# Nanobody design against a Chloroflexota histidine triad nucleotide-binding protein

Target: MTKTSCILCEVAHGRAPGKIHYEDNDIAVFDNVLDWAPIMILFVPKEHISQKQLWQNKDLFHKISTLAVDIGNDICPDGFRLLSNFGSDGLQTQDHAHLHLLGGKRLGFYLNF

Starting nanobody binder, numbered sequentially: QVQLQESGGGLVQAGGSLRLSCAASAALDRFYYVGWYRQAPGKERAAAAAAYGDGDTYAADSVKGRFTISRDNAKNTVYLQMNSLKPEDTAVYYCAAVETLDNGLQYWGQGTQVTVSS

A model of the two together, with the target as the first chain:
Amino acid sequence: MTKTSCILCEVAHGRAPGKIHYEDNDIAVFDNVLDWAPIMILFVPKEHISQKQLWQNKDLFHKISTLAVDIGNDICPDGFRLLSNFGSDGLQTQDHAHLHLLGGKRLGFYLNF
Amino acid sequence: QVQLQESGGGLVQAGGSLRLSCAASAALDRFYYVGWYRQAPGKERAAAAAAYGDGDTYAADSVKGRFTISRDNAKNTVYLQMNSLKPEDTAVYYCAAVETLDNGLQYWGQGTQVTVSS
Repeated sequence: MTKTSCILCEVAHGRAPGKIHYEDNDIAVFDNVLDWAPIMILFVPKEHISQKQLWQNKDLFHKISTLAVDIGNDICPDGFRLLSNFGSDGLQTQDHAHLHLLGGKRLGFYLNF
Repeated sequence: QVQLQESGGGLVQAGGSLRLSCAASAALDRFYYVGWYRQAPGKERAAAAAAYGDGDTYAADSVKGRFTISRDNAKNTVYLQMNSLKPEDTAVYYCAAVETLDNGLQYWGQGTQVTVSS
């Protein structure tokens, strides 16, 4: 299921700009840009599903997480972070499920209590 | 807040050319891309072409080879050269600037009409 108001849907289906690293029938992998890290990549299921639905789908999540580790090891051989945000306290801003890869530099600590 | 101002739309005969401009109120290198979406009558808005910060470009299959996008970082302006125009290119063309895909703001211009007569 796709959703025209969802920018991740539009990129995953080739209807909006995005630099694609990998694509198949289930998954699109493309760049993101933030000032946190030099390398930022999104792993996105083509179907518009929630973060919970992705993480509870054993076959799809295994596929996405395995691909993320493989690409991370290739692009960021000295290390990387994988993360997903859940809910407002988790800073989730997109309903469409996605996994972040961050790398390309020594990453800092990310909690300030 | 970023403002985008389009110009250059108009009426042109099939086979003709137009050049659209989009001037941004901020430096272009703060965006993942700046580009153009279009909305034809009765259709959903769709991406036509975009310029990334690293010099790469995006073009929809329907416009590849006919539309060329370029940027002038000194003027904070993106240009869309539209050649070999067809009646199906008739649409409102919106400039868009996107900071990030996952949590970034999208900034949109007001739109400029392009009409291609047969």

Every structure and binding outcome here is computed rather than measured.

## Step 1: Y32L/D54R/L101I

Binder Tyr32 hydrogen-bonds to the backbone of target Lys19 and Asp31, Asp54 forms a salt bridge with Lys19, and Leu101 packs against Val11 and Phe30. Does Y32L/D54R/L101I give better predicted affinity than the starting design?

Prediction: No, poorer affinity. No reliable pose emerges. Arginine may repel target Lys19, but the replacements' effects cannot be separated.

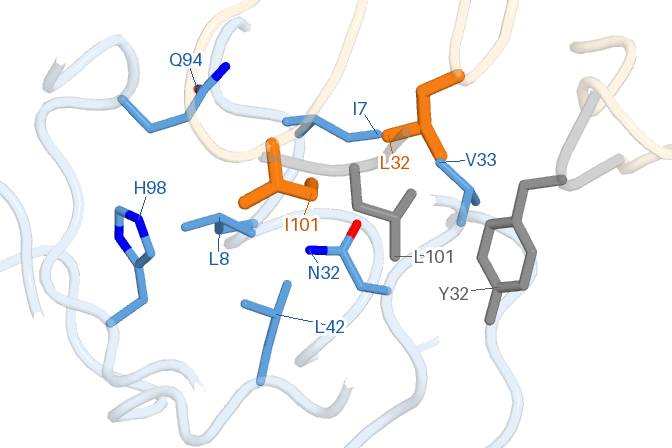
L101I and Y32L near target Ile7, Asn32 and Val33, with old side chains gray, new ones orange and target residues blue. In every panel, a dashed line is a polar contact in that particular model; some don't hold up in repeat predictions, and the text doesn't count them.

## Step 2: D29S

Binder Asp29, in CDR1, has no lasting target contact. Compared with the working design, still the starting sequence, does D29S improve predicted binding?

Prediction: No, binding is on a par. Serine makes no lasting contact either, which probably explains why. Asp29 stays.

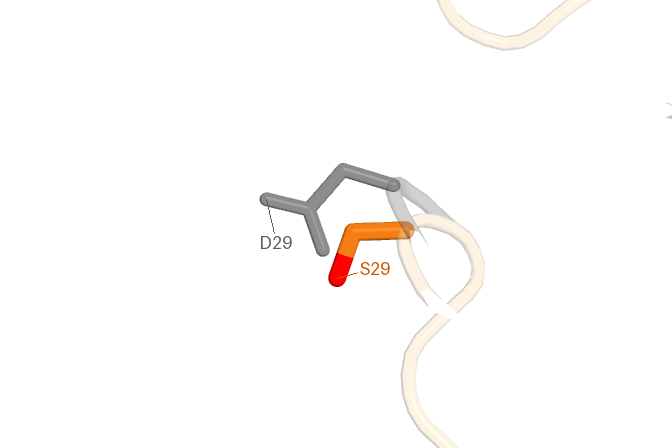
D29S, with no target residue close enough to draw.

## Step 3: Y32M/Y58W

Besides its hydrogen bonds, binder Tyr32 touches target Asp31 and Val33. Tyr58, in CDR2, lies against Ala16 and Pro17 and hydrogen-bonds to the Gly14 backbone. What does Y32M/Y58W do to the predicted interaction?

Prediction: It tightens the interaction, and both replacements enter the working design. Binder Met32 packs against target Asn32 and Val33, Trp58 covers Ala16 and Pro17, and Thr100 gains hydrogen bonds to Asn32 and Val33. These contacts apparently outweigh the tyrosines' lost hydrogen bonds.

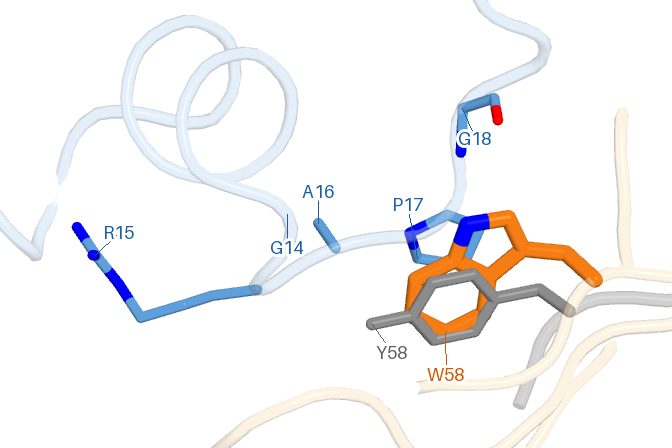
Y58W beside target Gly14, Ala16 and Pro17.

## Step 4: W58Y/T100V/D102N

Binder Trp58 covers target Ala16 and Pro17. In CDR3, Thr100 hydrogen-bonds to Asn32 and Val33, and Asp102 to Asn32 and Thr93. Does W58Y/T100V/D102N improve predicted binding?

Prediction: No, it makes binding much worse, with no dependable pose. Valine lacks threonine's hydroxyl, asparagine lacks aspartate's charge, and tyrosine is smaller than tryptophan. Any of these could contribute.

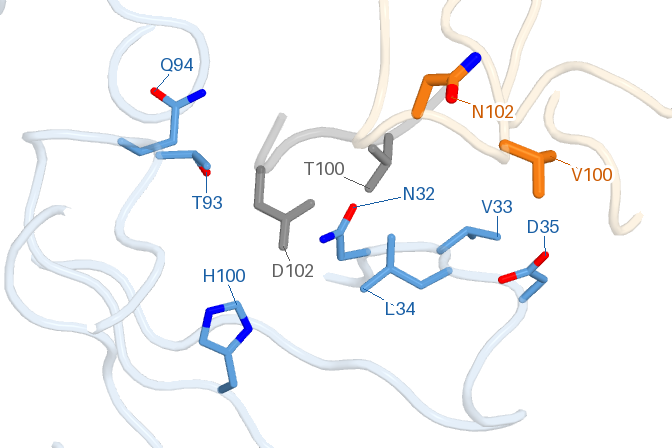
D102N and T100V overlaid on the earlier pose, near target Asn32, Val33 and Thr93.

## Step 5: Y33P/L101F/Q106T

Binder Tyr33 rests on target Pro17, Leu101 sits among Ile7, Phe30, Asn32 and Leu42, and Gln106 grazes Ile7. Is Y33P/L101F/Q106T expected to make the binder stick better?

Prediction: No, binding is far worse, and the binder cannot be placed with confidence. Proline could distort CDR1, or phenylalanine could crowd leucine's site, though neither is tested alone.

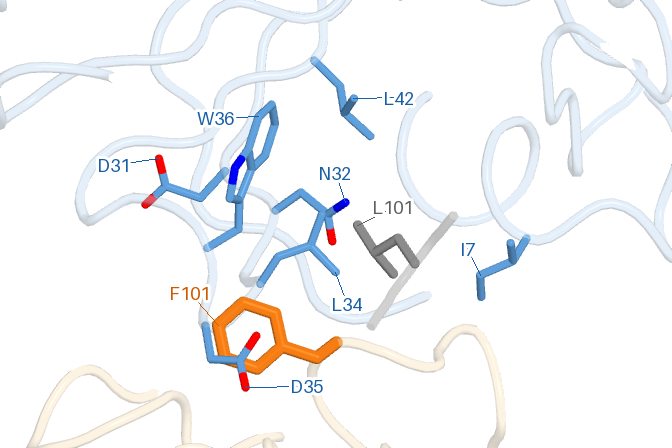
L101F overlaid on the earlier pose, near target Ile7, Asn32 and Leu42.

## Step 6: Y33W

Binder Tyr33, in CDR1, packs against target Pro17. How does Y33W look for predicted binding?

Prediction: Very promising: binding improves greatly, and Trp33 joins the working design. It still meets target Pro17, and its broader aromatic face probably fits the proline ring better. CDR3 also adjusts, with binder Leu101 reaching target Leu8 and Leu105 reaching Ile7.

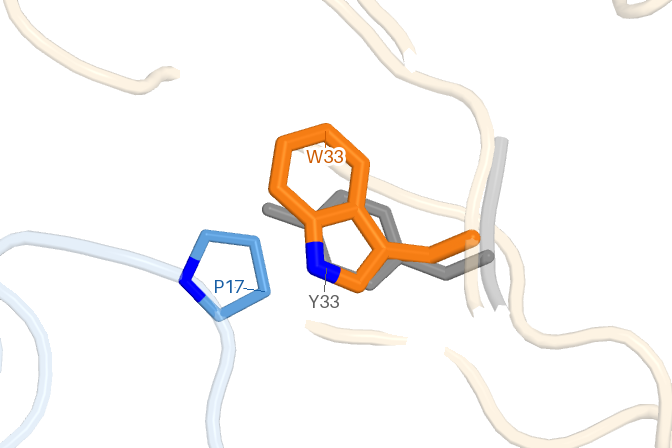
Y33W beside target Pro17.

## Step 7: L101Q

Binder Leu101 nestles among target Leu8, Phe30, Asn32 and Leu42, while its backbone hydrogen-bonds to Asn32 and Gln94. Does L101Q give better predicted affinity than the working design?

Prediction: No, far poorer affinity, and no trustworthy pose. A polar amide probably pays to shed its water in this largely hydrophobic site and gains little in return.

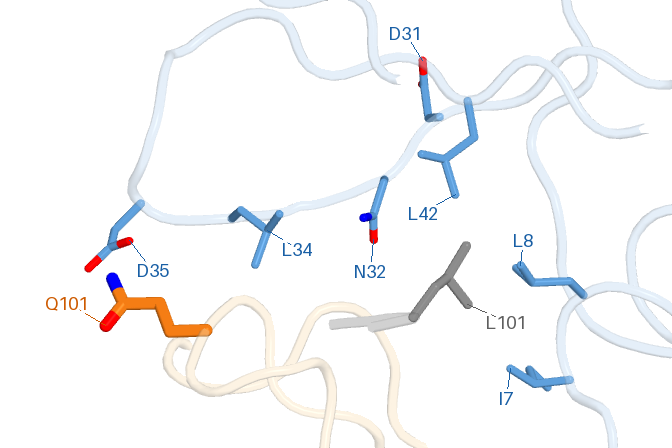
L101Q overlaid on the earlier pose, near target Leu8, Asn32 and Leu42.

## Step 8: M32D/E99D/D102N

Binder Met32 touches target Asn32 and Val33, Glu99 brushes Val33, and Asp102 hydrogen-bonds to Asn32, Thr93 and Gln94. Against the working design, does M32D/E99D/D102N improve predicted binding?

Prediction: No, binding declines sharply, leaving the pose uncertain. Aspartate at binder position 32 may be unwelcome near target Asp31. D102N also appears in step 4, but is isolated in neither.

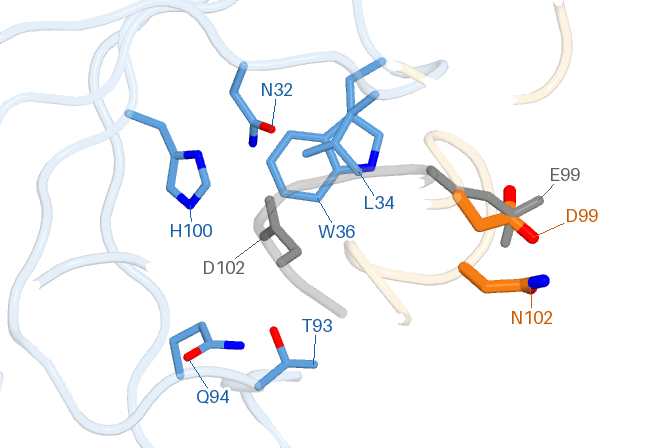
D102N and E99D overlaid on the earlier pose, near target Asn32, Thr93 and Gln94.

## Step 9: W33F

Binder Trp33 lies against target Pro17. What does W33F do to the predicted interaction?

Prediction: It loosens the interaction, so Trp33 stays. Phenylalanine still touches target Pro17. Both it and tyrosine trail tryptophan, suggesting that ring size matters here.

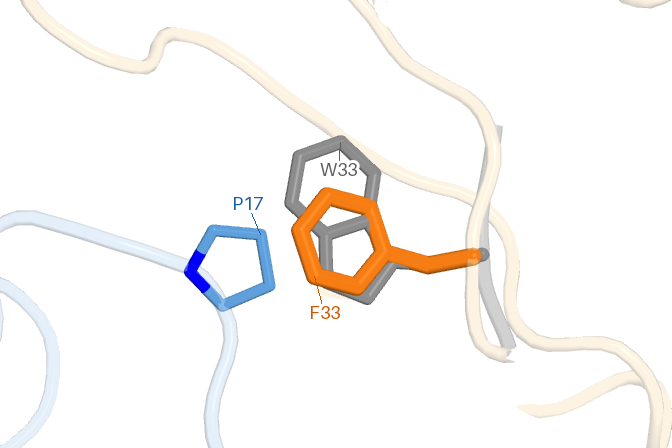
W33F beside target Pro17.

## Step 10: M32Y/Y52F/T100S

Binder Met32 contacts target Asn32 and Val33. Tyr52, in CDR2, touches Lys19 and hydrogen-bonds to the Gly18 backbone, while Thr100 bonds to Asn32 and Val33. Does M32Y/Y52F/T100S improve predicted binding?

Prediction: No, it is roughly neutral and is not kept. Binder Tyr32 bonds to the target Asp31 backbone, Phe52 packs along Pro17 to Lys19, and Ser100 preserves threonine's contacts. A hydroxyl thus seems dispensable at 52 and sufficient at 100, although opposing effects could cancel.

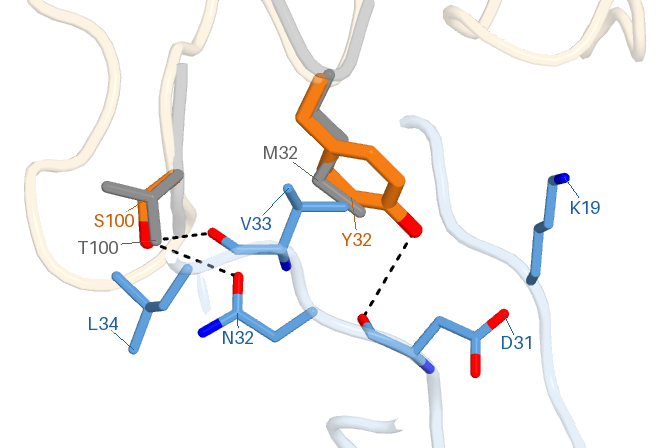
M32Y and T100S near target Asp31, Asn32 and Val33.

## Step 11: M32Y/Y52R/W58Y

Binder Met32 meets target Asn32 and Val33, Tyr52 meets Gly18 and Lys19, and Trp58 spans Arg15 to Pro17. Should M32Y/Y52R/W58Y make the binder stick better in the prediction?

Prediction: No, it makes binding much worse, without a convincing pose. Arginine removes a ring and brings positive charge near target Lys19, a plausible but unisolated cause.

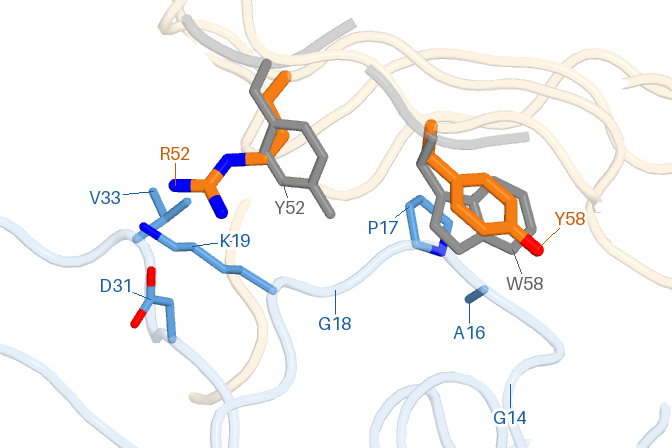
W58Y and Y52R near target Pro17, Gly18 and Lys19.

## Step 12: W58Y

Binder Trp58 packs along target Arg15, Ala16 and Pro17. How does W58Y alone look for predicted binding?

Prediction: Poor; binding deteriorates, and Trp58 stays. Tyrosine regains the hydrogen bond to the target Gly14 backbone but loses Arg15. Broad coverage of this loop appears worth more than that bond.

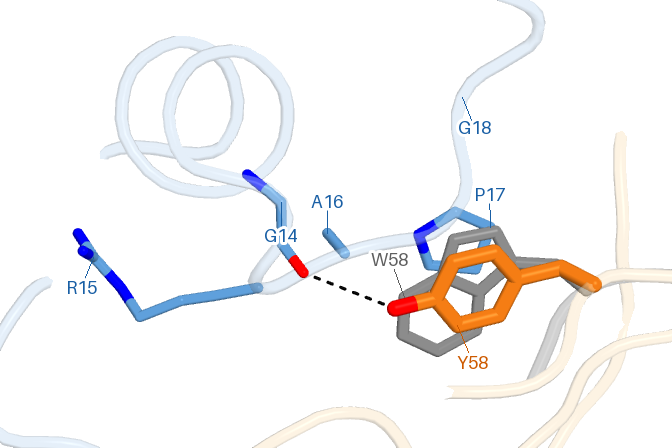
W58Y beside target Gly14, Arg15, Ala16 and Pro17.

## Step 13: N103Q/L105Y

In CDR3, binder Asn103 skims target Gln94, and Leu105 packs against Ile7. Does N103Q/L105Y give better predicted affinity than the working design?

Prediction: No, poorer affinity. Binder Gln103 reaches target Leu34, but Tyr105 finds no stable partner, and Thr100 loses its hydrogen bonds to Asn32 and Val33. New bonds from the binder's framework to target Glu10 and Arg15 apparently do not compensate.

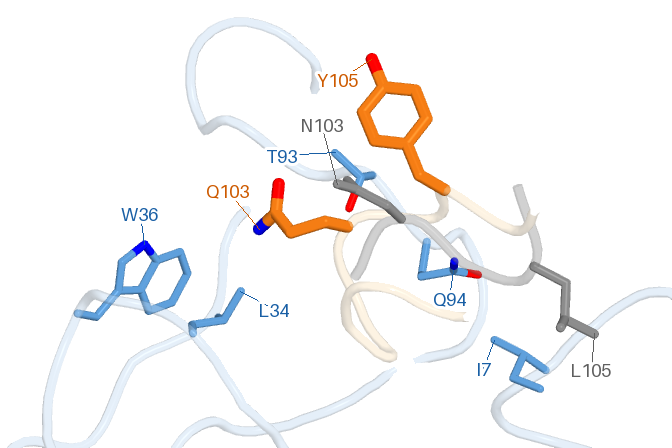
N103Q and L105Y near target Ile7, Leu34 and Gln94.

## Step 14: Y52F/D56F/Q106L

Binder Tyr52 hydrogen-bonds to target Gly18, Asp56 forms a salt bridge with Lys19, and Gln106 has no consistent contact. Compared with the working design, does Y52F/D56F/Q106L improve predicted binding?

Prediction: Yes, binding improves, and all three replacements are carried forward. Binder Phe52 covers target Pro17 and Gly18, and Phe56 packs against Lys19. Leu106 touches Thr4, while the backbones of Leu106 and Gly104 hydrogen-bond to those of target Thr2 and Thr4, respectively. Nonpolar packing and this grip on the target's N-terminus may both help.

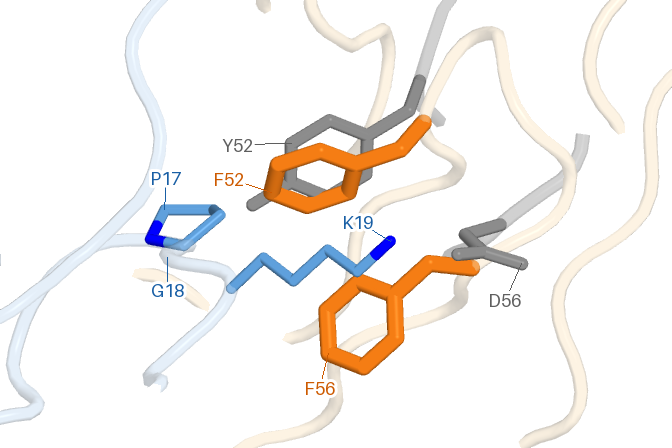
Y52F and D56F beside target Pro17, Gly18 and Lys19.

## Step 15: F56E/D102T

Binder Phe56 leans on target Lys19, while Asp102 touches Leu34 and hydrogen-bonds to Thr93 and Gln94. What does F56E/D102T do to the predicted interaction?

Prediction: It loosens the interaction. Binder Glu56 restores a salt bridge to target Lys19, and Thr102 bonds to Asn32 and Thr93. However, position 102 loses target Gln94 and Gly104 loses Thr4. The shift in CDR3 may be responsible, though neither replacement is isolated.

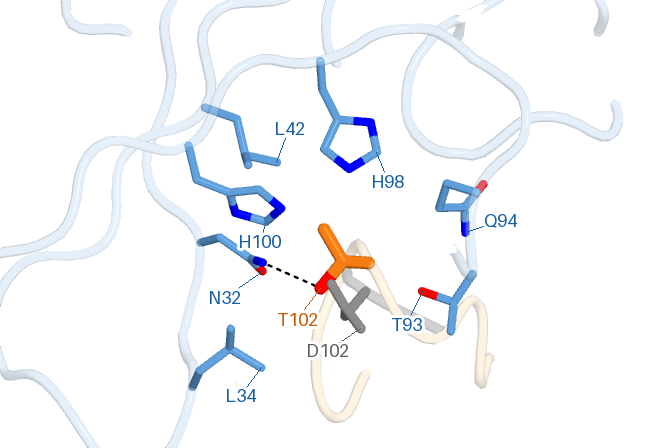
D102T near target Asn32, Thr93, Gln94 and His100.

## Step 16: G104W

Binder Gly104, in CDR3, shares a backbone hydrogen bond with target Thr4. Does G104W improve predicted binding?

Prediction: No, it makes binding far worse. Tryptophan reaches target Ile7, but the Thr4 bond disappears and binder Leu105 leaves Met1 and Lys3. Glycine's small size and flexibility probably let CDR3 lie along the target's N-terminus.

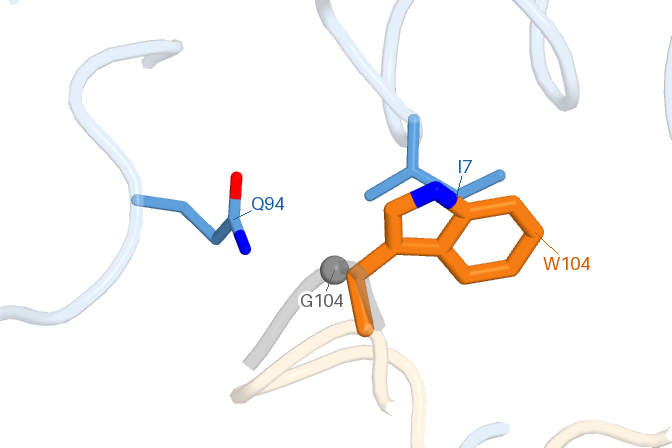
G104W near target Ile7 and Gln94.

## Step 17: F52I

Binder Phe52 lies over target Pro17 and Gly18. Is F52I expected to make the binder stick better?

Prediction: No, binding is much worse, and no credible pose remains. Isoleucine is hydrophobic but branched, whereas tyrosine and phenylalanine both offer a flat ring. Shape therefore seems to matter against this loop.

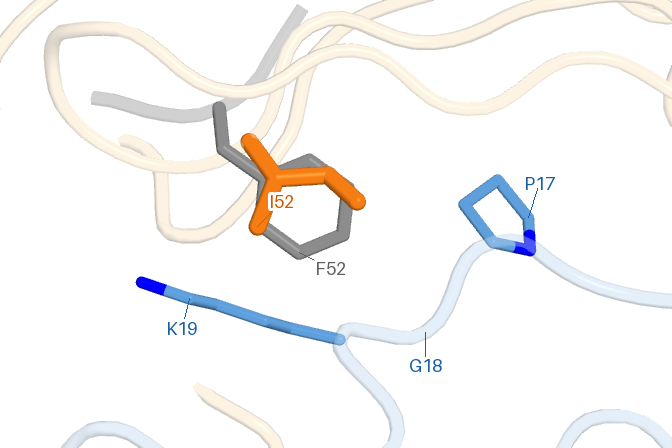
F52I overlaid on the earlier pose, near target Pro17, Gly18 and Lys19.

## Step 18: D54P/L101I/D102R

Binder Asp54 pairs with target Lys19 but sits near the like-charged Asp31. Leu101 packs against Leu8, Phe30 and Asn32, and Asp102 bonds to Thr93 and Gln94. How does D54P/L101I/D102R look for predicted binding?

Prediction: Very poor; binding deteriorates greatly, with no reliable pose. The lost salt bridge, altered branching at 101 and bulky, oppositely charged arginine could each contribute.

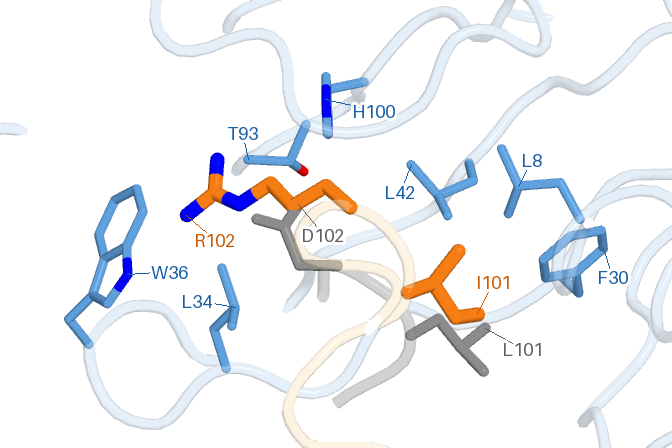
L101I and D102R near target Leu8, Phe30 and Thr93.

## What the target favors

The best design comes from step 14 and carries Y32M/Y33W/Y52F/D56F/Y58W/Q106L. It has a confidently modelled interface and is predicted to bind far better than the start.

Final sequence: QVQLQESGGGLVQAGGSLRLSCAASAALDRFMWVGWYRQAPGKERAAAAAAFGDGFTWAADSVKGRFTISRDNAKNTVYLQMNSLKPEDTAVYYCAAVETLDNGLLYWGQGTQVTVSS

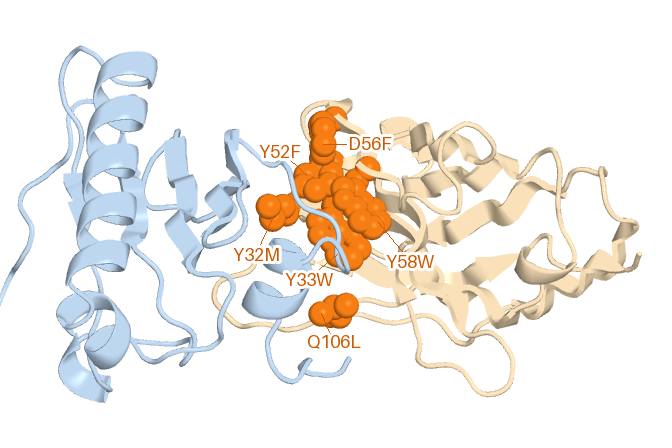
The final complex, with the target pale blue, the binder pale orange and side chains that differ from the start as orange spheres.

The predictions favor aromatic faces around the target's Ala16 to Lys19 loop: tryptophan at binder positions 33 and 58, and phenylalanine or tyrosine at 52. Phe56 and Asp54 meet target Lys19, and binder Met32 meets Asp31 to Val33, though their individual contributions are untested.

In CDR3, the predictions favor leucine at 101, against target Leu8 and Phe30. It is flanked by a small hydroxyl side chain at 100, bonding to target Asn32 and Val33, and aspartate at 102, bonding to Thr93 and Gln94. Binder Gly104, Leu105 and Leu106 then follow the target's N-terminus.

The clearest things to avoid, by these predictions, are smaller rings at binder positions 33 and 58, a branched aliphatic residue at 52, a polar one at 101 and bulk at 104. Replacing Asp54 or Asp102 also accompanies poorer predicted binding, but only ever alongside other replacements.